An arginine on a strand of the target, a Clostridium DUF3599 family protein, lay among threonines and small hydrophobic residues at the site covered by this antibody Fv. All structures and binding outcomes here were computed, not measured.

Target: MKHNDKLVITRTSTVKDPATHIVKPVTETFPSTGFYSCRLGRANGSLVQMSPQGTFIQQLKLYVPDVNANVKAGDIATINGTTRYIVSNPYKPNNHHIEADVTYKEEV

Starting Fv: VH: QVQLVQSGAEVKKPGSSVKVSCKASGGTLSNYAVSWVRQAPGQGLEWMGGIIPIFGTINYAQKFQGRVTITADESTSTAYMELSSLRSEDTAVYYCARGPSFEYHYFDIWGQGTMVTVSS VL: DIQMTQSPSTLSASVGDRVTITCRASRDIYGFLAWYQQKPGKAPKLLIYLASKLQSGVPSRFSGSGSGTEFTLTISSLQPDDFATYYCQQDWSPRGLTFGGGTKVEIK

Computed backbone of the complex, before any changes:
């Protein structure tokens, strides 16, 4: 299987400021530099729906060979610098690699 | 230390075209998202389009679709923006801008700007 | 296209004031927002990226917060060098980047 696509994960989370103890949002990328190799598949590739505002929604399968890649549900997956997906259901089949469902949204 | 150096100011007549160059000095453009942003006098910033040379990916703002052409020459580390069918409303400063790598489309390095004046 | 609405359009303030500028997106852009400062006759300067990350060389009095659709830029103690126009920009949609209309910060 070819994994020629380049993946960067973006995550908005919360952290407690150690000085003030205030919890605030923070946005991070994984890996911190560079990218993960990946590929997209059509395991459940179906047109989900067009919203009233013309949003195209499609679900695909993401494959990440690096089983240690930092991928969590709710993450934003950016593929090749231009296509962004929302990650759901990340799991590690036989602890070999990562698979996840990803949802593509585009305003039409 | 990378600098984006743009071509000089231009005065154009309505209906003509302009081609602005943007050379990366001390670096390359191939692994980066490179964009063109304009600003009319006294107005805000307006994204025109961008290119990711390593993937050959080009995107244009809907407003400029059909009038703008963005290209890159990796051998010279130079990006180009050509705007056709010029009108007086196209009078603006045109910037090229680059992100820190291809996955980022915010701009940490900007060219000096190229003033394009469209008048009869 | 994703509409970015900045407020206020103009703000009068004194040196030492805490200044807050707001940017609202017409859809969820997660944490894909940048802030720029621009002075007359100069190119914009990146201040904040990924909603909250401070660009190298930018004074720590600048901070950004927010996620989703609501974002703020805060200057904790306004300095003479900070009188400028500020722009937000979403980079959620690489096919259609958009800027806010700008906020001019003027001396009171």
């Amino acid at each position: 299987m070819k994994h020629n696509d380049k993946l960067v994960i973006t995550r908005t989370s919360t952290v407690k400021d150690p000085a003030t103890h205030i919890v605030k949002p923070v946005t991070e990328t994984f890996p911190s530099t560079g990218f993960y190799s990946c590929r997209l598949g059509r395991a459940n590739g179906s047109l989900v729906q067009m919203s009233p505002q013309g949003t195209f929604i499609q679900q695909l399968k993401l494959y990440v060979p690096d089983v240690n890649a930092n991928v969590k549900a709710g993450d934003i997956a950016t593929i090749n610098g231009t296509t962004r997906y929302i990650v759901s259901n990340p799991y590690k089949p036989n602890n070999h690699h990562i698979e996840a469902d990803v949802t593509y949204k585009e305003e039409v | 230390q990378v600098q984006l150096v743009q071509s000089g100011a231009e005065v154009k007549k309505p209906g003509s075209s302009v081609k602005v160059s943007c050379k990366a000095s001390g670096g390359t453009l191939s692994n980066y998202a490179v964009s063109w942003v304009r600003q009319a006098p006294g107005q805000g910033l307006e994204w025109m389009g961008g290119i990711i040379p390593i993937f050959g990916t080009i995107n244009y703002a809907q407003k400029f679709q059909g009038r703008v052409t963005i290209t890159a020459d990796e051998s010279t580390s130079t990006a180009y923006m050509e705007l056709s069918s010029l009108r007086s409303e196209d009078t603006a400063v045109y910037y090229c801008a680059r992100g820190p790598s291809f996955e980022y489309h915010y701009f940490d390095i900007w060219g000096q700007g190229t003033m394009v004046t469209v008048s009869s | 296209d994703i509409q970015m609405t900045q407020s206020p359009s103009t703000l009068s303030a004194s040196v030492g004031d805490r200044v807050t500028i707001t940017c609202r997106a017409s859809r969820d852009i997660y944490g894909f927002l940048a802030w720029y400062q621009q002075k007359p006759g100069k190119a914009p300067k990146l201040l904040i990226y990924l909603a909250s990350k401070l660009q190298s060389g930018v004074p720590s009095r600048f901070s950004g917060s927010g996620s989703g659709t609501e974002f703020t830029l805060t200057i904790s103690s306004l300095q003479p060098d900070d009188f400028a126009t500020y722009y937000c920009q979403q980079d959620w949609s690489p096919r259609g980047l958009t800027f806010g209309g700008g906020t001019k910060v003027e001396i009171k």

Numbering is sequential along each chain, and residues without a heavy-chain or light-chain label belong to the target. The light-chain loops gathered around that arginine, Arg84, while the heavy chain covered Lys6, Val8 and the Asn80–Gly81 loop. The starting Fv served as the initial baseline.

Light-chain Ser93Lys changed a CDR-L3 residue with no steady target contact. The variant scored about level with the baseline and was not kept. The lysine only grazed Glu106, apparently too little to matter.

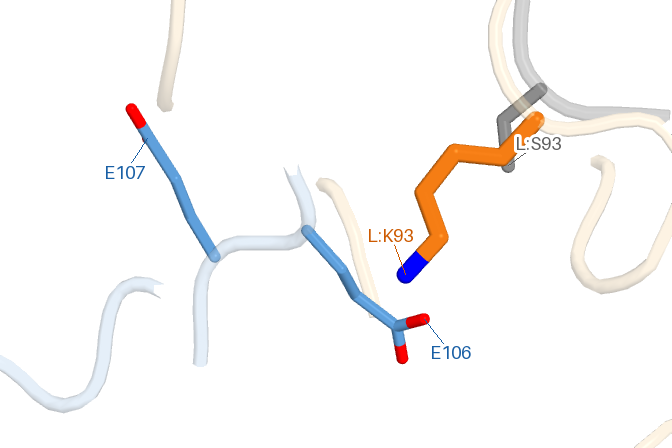
Light-chain Ser93Lys near Glu106 and Glu107, with the old side chain gray, the new one orange and target residues blue. In every panel, a dashed line is a polar contact in that particular model; only those that persist from model to model count as bonds in the text.

Light-chain Trp92Tyr replaced a CDR-L3 residue that lay against Ile76 and Arg84 and hydrogen-bonded to Arg84 through its own backbone. Predicted binding was far weaker, with no reliable pose. Another aromatic ring was evidently not enough to stand in for the indole.

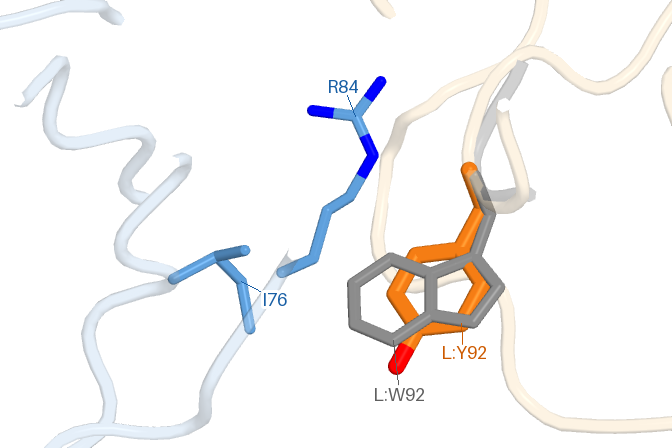
Light-chain Trp92Tyr, laid onto the baseline pose, beside Ile76 and Arg84.

Heavy-chain Pro100Ile altered a CDR-H3 position with no lasting target contact. It scored above the baseline and replaced it. The isoleucine made no steady contact either, but heavy-chain Glu103 gained packing on Thr78 and a backbone hydrogen bond to Arg84, and heavy-chain Tyr104 bonded to Thr10. Light-chain Tyr30 lost Ile76. Removing proline's backbone constraint may have let the loop settle more closely.

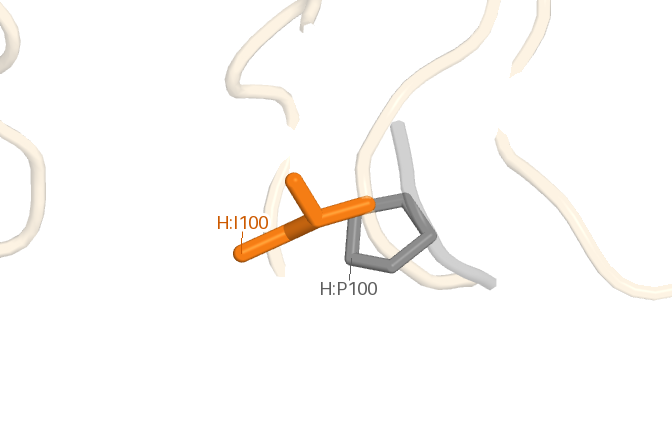
Heavy-chain Pro100Ile, with no target residue near enough to draw.

Light-chain Tyr30Arg and Pro94Asn came together. The CDR-L1 tyrosine had rested on Ile86, and the CDR-L3 proline on Gly81, Thr82 and Arg84. Predicted binding was weaker. The new arginine only brushed Ile76 and Ile86, while the asparagine met Thr83 and the target's Tyr104 and bonded to the Arg84 backbone. Light-chain Arg95 gained Glu106, but light-chain Trp92 lost its bond to Arg84. Poorer hydrophobic packing or a shifted loop could have been responsible.

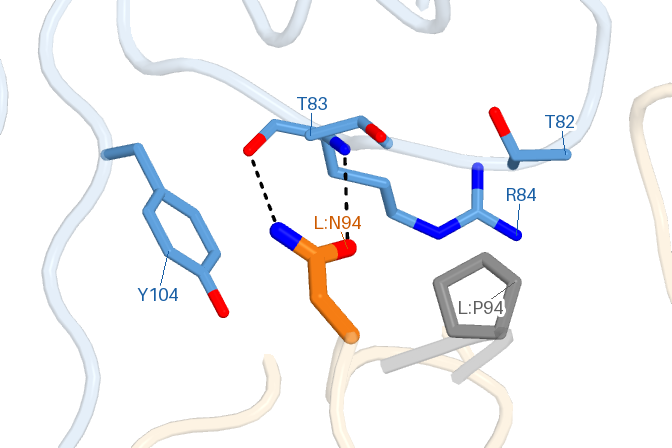
Light-chain Pro94Asn with Thr82, Thr83, Arg84 and the target's Tyr104, the old binder laid onto the new pose.

Light-chain Trp92Asn put a small amide in place of the ring on Ile76 and Arg84. The variant scored far below the baseline and yielded no dependable pose. As with tyrosine, the lost packing perhaps went uncompensated.

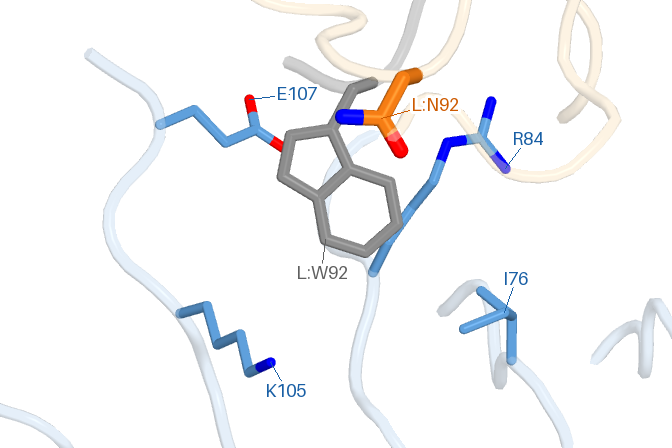
Light-chain Trp92Asn near Ile76, Arg84, Lys105 and Glu107.

Heavy-chain Glu103Asp was paired with light-chain Asp91Met. The glutamate had touched Val8 and Thr78, the CDR-L3 aspartate had formed a salt bridge with Arg84, and both had backbone bonds to that arginine. The pair scored below the baseline. The methionine kept only the backbone bond, and the new aspartate took over the salt bridge but gave up the glutamate's contacts. Heavy-chain His105 switched from Gly81 to Arg84, and heavy-chain Tyr104 lost its bonds to Thr10 and Thr29. This rearrangement of CDR-H3 probably cost more than it returned.

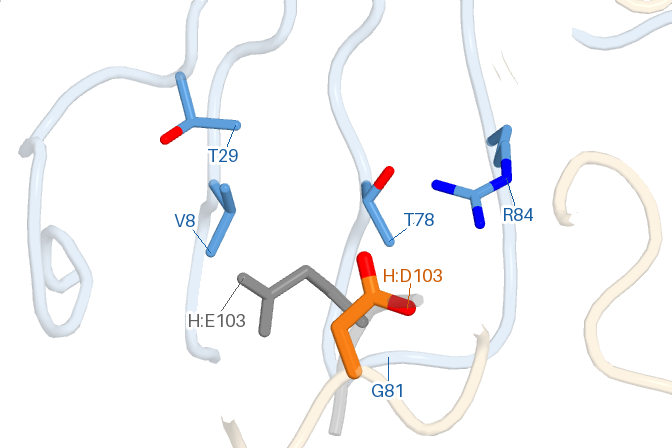
Heavy-chain Glu103Asp among Val8, Thr29, Thr78, Gly81 and Arg84.

Light-chain Phe32Asn and Asp91Ser removed a CDR-L1 ring lying on Thr10, Ile76 and Arg84, along with the acid paired to Arg84. Predicted binding was much weaker, and the pose was uncertain. Both changes stripped partners from the arginine, so their effects could not be separated.

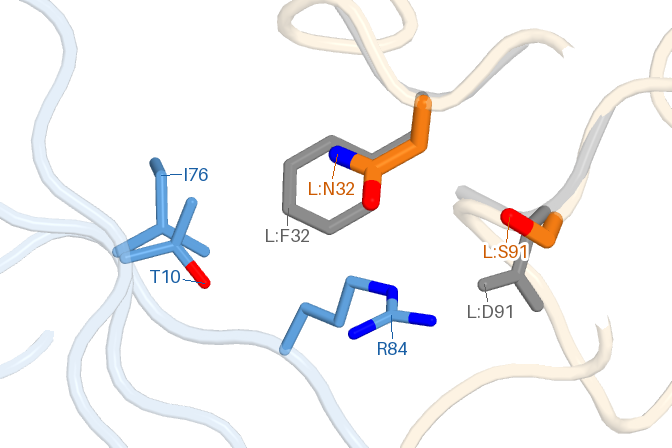
Light-chain Phe32Asn and Asp91Ser, laid onto the baseline pose, with Thr10, Ile76 and Arg84.

Heavy-chain Glu103Ala trimmed the side chain that touched Val8 and Thr78. Predicted binding was stronger, and this became the baseline. Alanine kept the Val8 contact and the backbone bond to Arg84, although heavy-chain Tyr104 lost its bond to Thr29. A methyl group plausibly suited this spot because it packed without burying a charge.

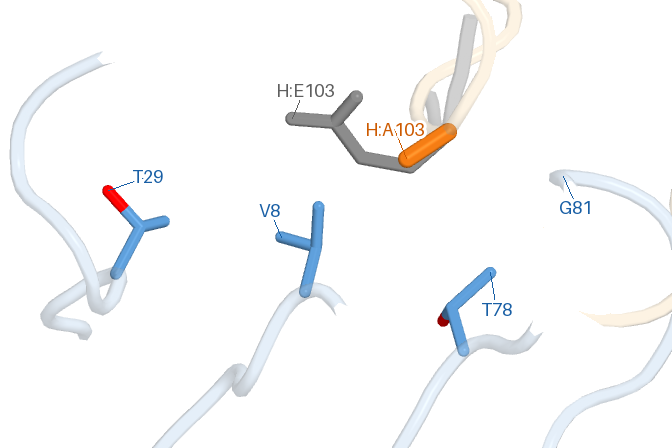
Heavy-chain Glu103Ala near Val8, Thr29, Thr78 and Gly81.

Light-chain Arg95Lys changed a CDR-L3 residue that by then only skimmed Thr82, Thr83 and the target's Tyr104. Predicted binding was essentially unchanged, and the baseline stayed. The lysine settled on Thr82 while light-chain Arg27 lost Glu107, apparently an even trade at the rim.

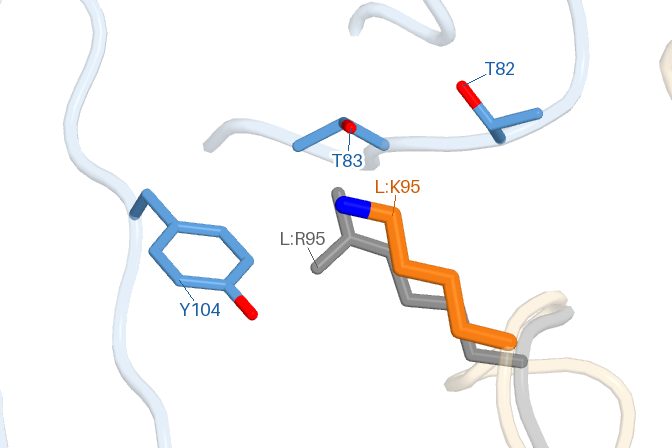
Light-chain Arg95Lys beside Thr82, Thr83 and the target's Tyr104.

Heavy-chain Tyr104Trp enlarged a ring that sat on Val8 and Thr29 and hydrogen-bonded to Thr10. It scored below the baseline. Tryptophan kept the packing but not the bond, suggesting that the tyrosine hydroxyl mattered more than extra surface.

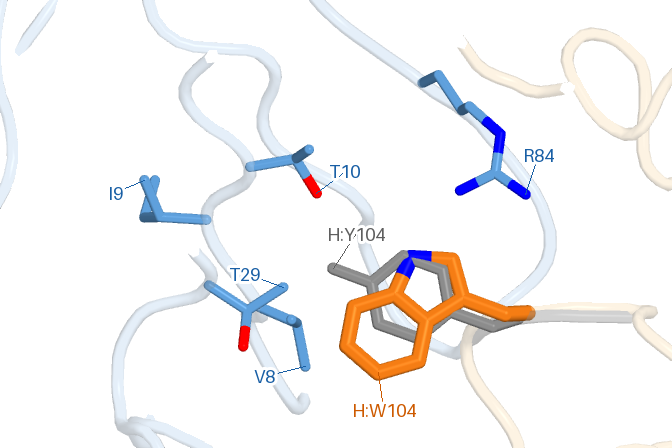
Heavy-chain Tyr104Trp with Val8, Ile9, Thr10, Thr29 and Arg84.

Light-chain Lys53Asn and Asp91Glu altered a CDR-L2 lysine that touched Thr27 and bonded to its backbone, and the acid paired with Arg84. The variant scored on a par with the baseline and was not adopted. The asparagine hardly reached Thr27, but the glutamate preserved both the salt bridge and the backbone bond, and heavy-chain Tyr104 regained its bond to Thr29. Either acid seemed able to serve Arg84.

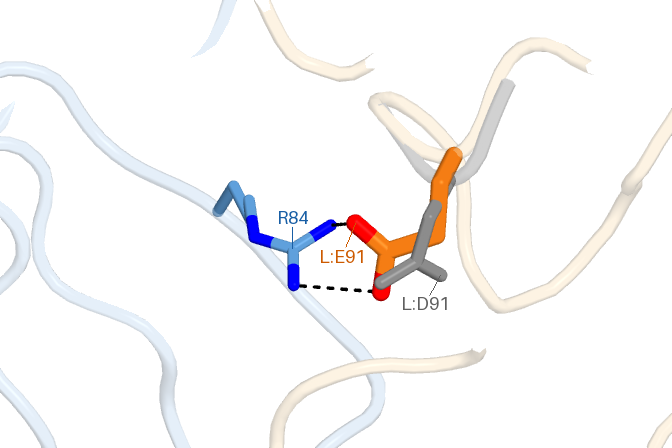
Light-chain Asp91Glu beside Arg84.

Light-chain Phe32Thr, made alone, removed the ring spanning Thr10, Ile76 and Arg84. Predicted binding was far weaker, with no trustworthy pose. Threonine was probably too short to cover the isoleucine and the arginine's side chain.

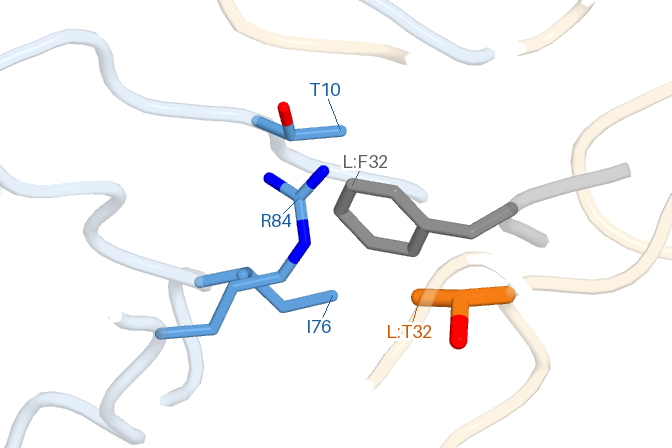
Light-chain Phe32Thr with Thr10, Ile76 and Arg84.

Light-chain Phe32Leu and Leu50Val changed that same ring and a CDR-L2 leucine resting on Thr27. This variant scored far below the baseline. The valine still touched Thr27, and the new leucine reached Ile76 and Arg84 but not Thr10. Despite new contacts elsewhere with Arg84 and Lys105, CDR-H3 lost its hold on Gly81 and Thr29. Hydrophobicity without a broad, flat ring may have been insufficient, though the valine could have contributed.

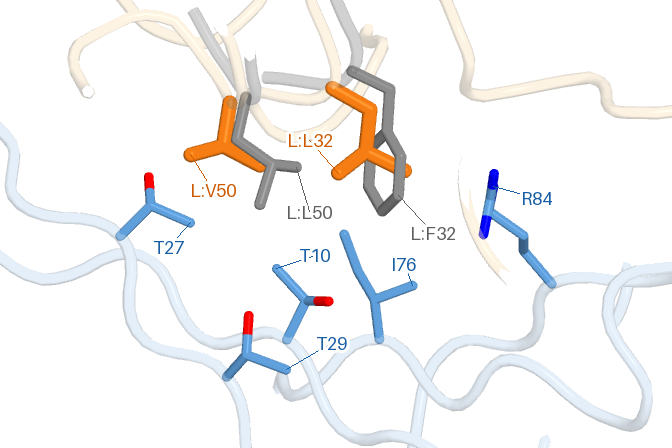
Light-chain Phe32Leu and Leu50Val near Thr10, Thr27, Thr29, Ile76 and Arg84.

Light-chain Trp92Glu and Ser93Lys replaced the indole on Ile76 and Arg84 and its neighbor, which had no steady contact. Predicted binding was stronger, and both changes entered the baseline. The glutamate gave up the packing but kept the backbone bond to Arg84. The lysine bonded to the Lys105 backbone, and light-chain Ser67, in the framework, reached Pro25. Since the lysine alone had been neutral on an earlier baseline, the two may have cooperated. Negative charge near Arg84 might explain why glutamate fared unlike tyrosine or asparagine, but it formed no salt bridge and was never tried alone.

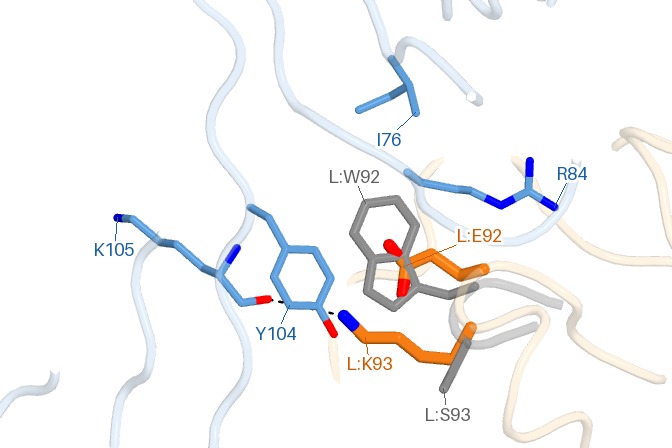
Light-chain Trp92Glu and Ser93Lys with Ile76, Arg84, Lys105 and the target's Tyr104.

Heavy-chain Tyr104Ser and light-chain Phe32Ile replaced the rings flanking Thr10, the former also on Val8 and Thr29, the latter on Ile76 and Arg84. Predicted binding was much weaker, and no pose could be trusted. Either loss of aromatic surface might have accounted for it.

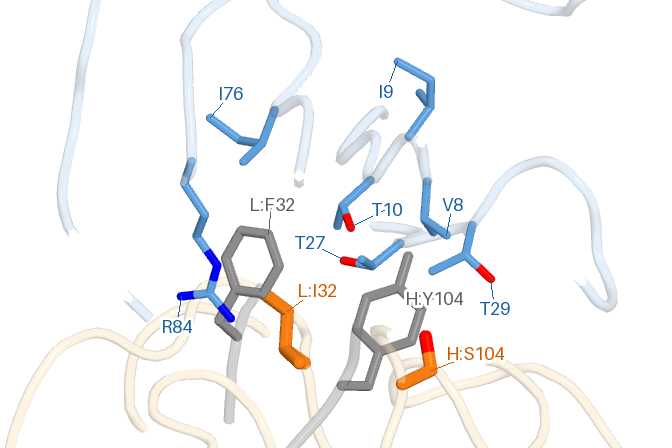
Heavy-chain Tyr104Ser and light-chain Phe32Ile among Val8, Thr10, Thr29, Ile76 and Arg84.

The best design carried heavy-chain Pro100Ile and Glu103Ala with light-chain Trp92Glu and Ser93Lys. It scored far above the starting Fv and had a confidently predicted interface.

Final Fv: VH: QVQLVQSGAEVKKPGSSVKVSCKASGGTLSNYAVSWVRQAPGQGLEWMGGIIPIFGTINYAQKFQGRVTITADESTSTAYMELSSLRSEDTAVYYCARGISFAYHYFDIWGQGTMVTVSS VL: DIQMTQSPSTLSASVGDRVTITCRASRDIYGFLAWYQQKPGKAPKLLIYLASKLQSGVPSRFSGSGSGTEFTLTISSLQPDDFATYYCQQDEKPRGLTFGGGTKVEIK

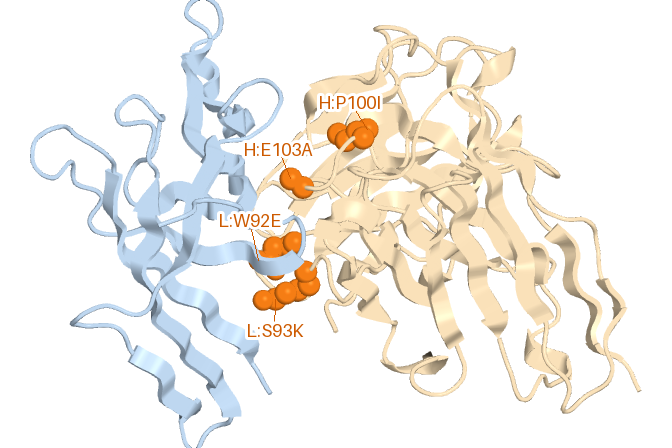
The final complex, with the target pale blue, the binder pale orange and side chains differing from the start as orange spheres.

The predictions favored surrounding Arg84 with an acid at light-chain 91, backbone hydrogen bonds from light-chain 91 and 92 and heavy-chain 103, and phenylalanine at light-chain 32, which also covered Thr10 and Ile76. In CDR-H3 they favored isoleucine over proline at 100, alanine over an acid at 103, and tyrosine at 104 to bond with Thr10. Light-chain 92 scored well as tryptophan, and better as glutamate with lysine beside it. Light-chain 53 and 95 appeared more forgiving, while heavy-chain Phe55 and Phe102, packed on Lys6 and Asn80, went untested. The changes to avoid were smaller, nonaromatic residues at light-chain 32, tyrosine or asparagine at light-chain 92, and loss of the tyrosine at heavy-chain 104. Variants that removed the light-chain 91 acid, or light-chain Tyr30 and Pro94, also scored lower, though none isolated those changes.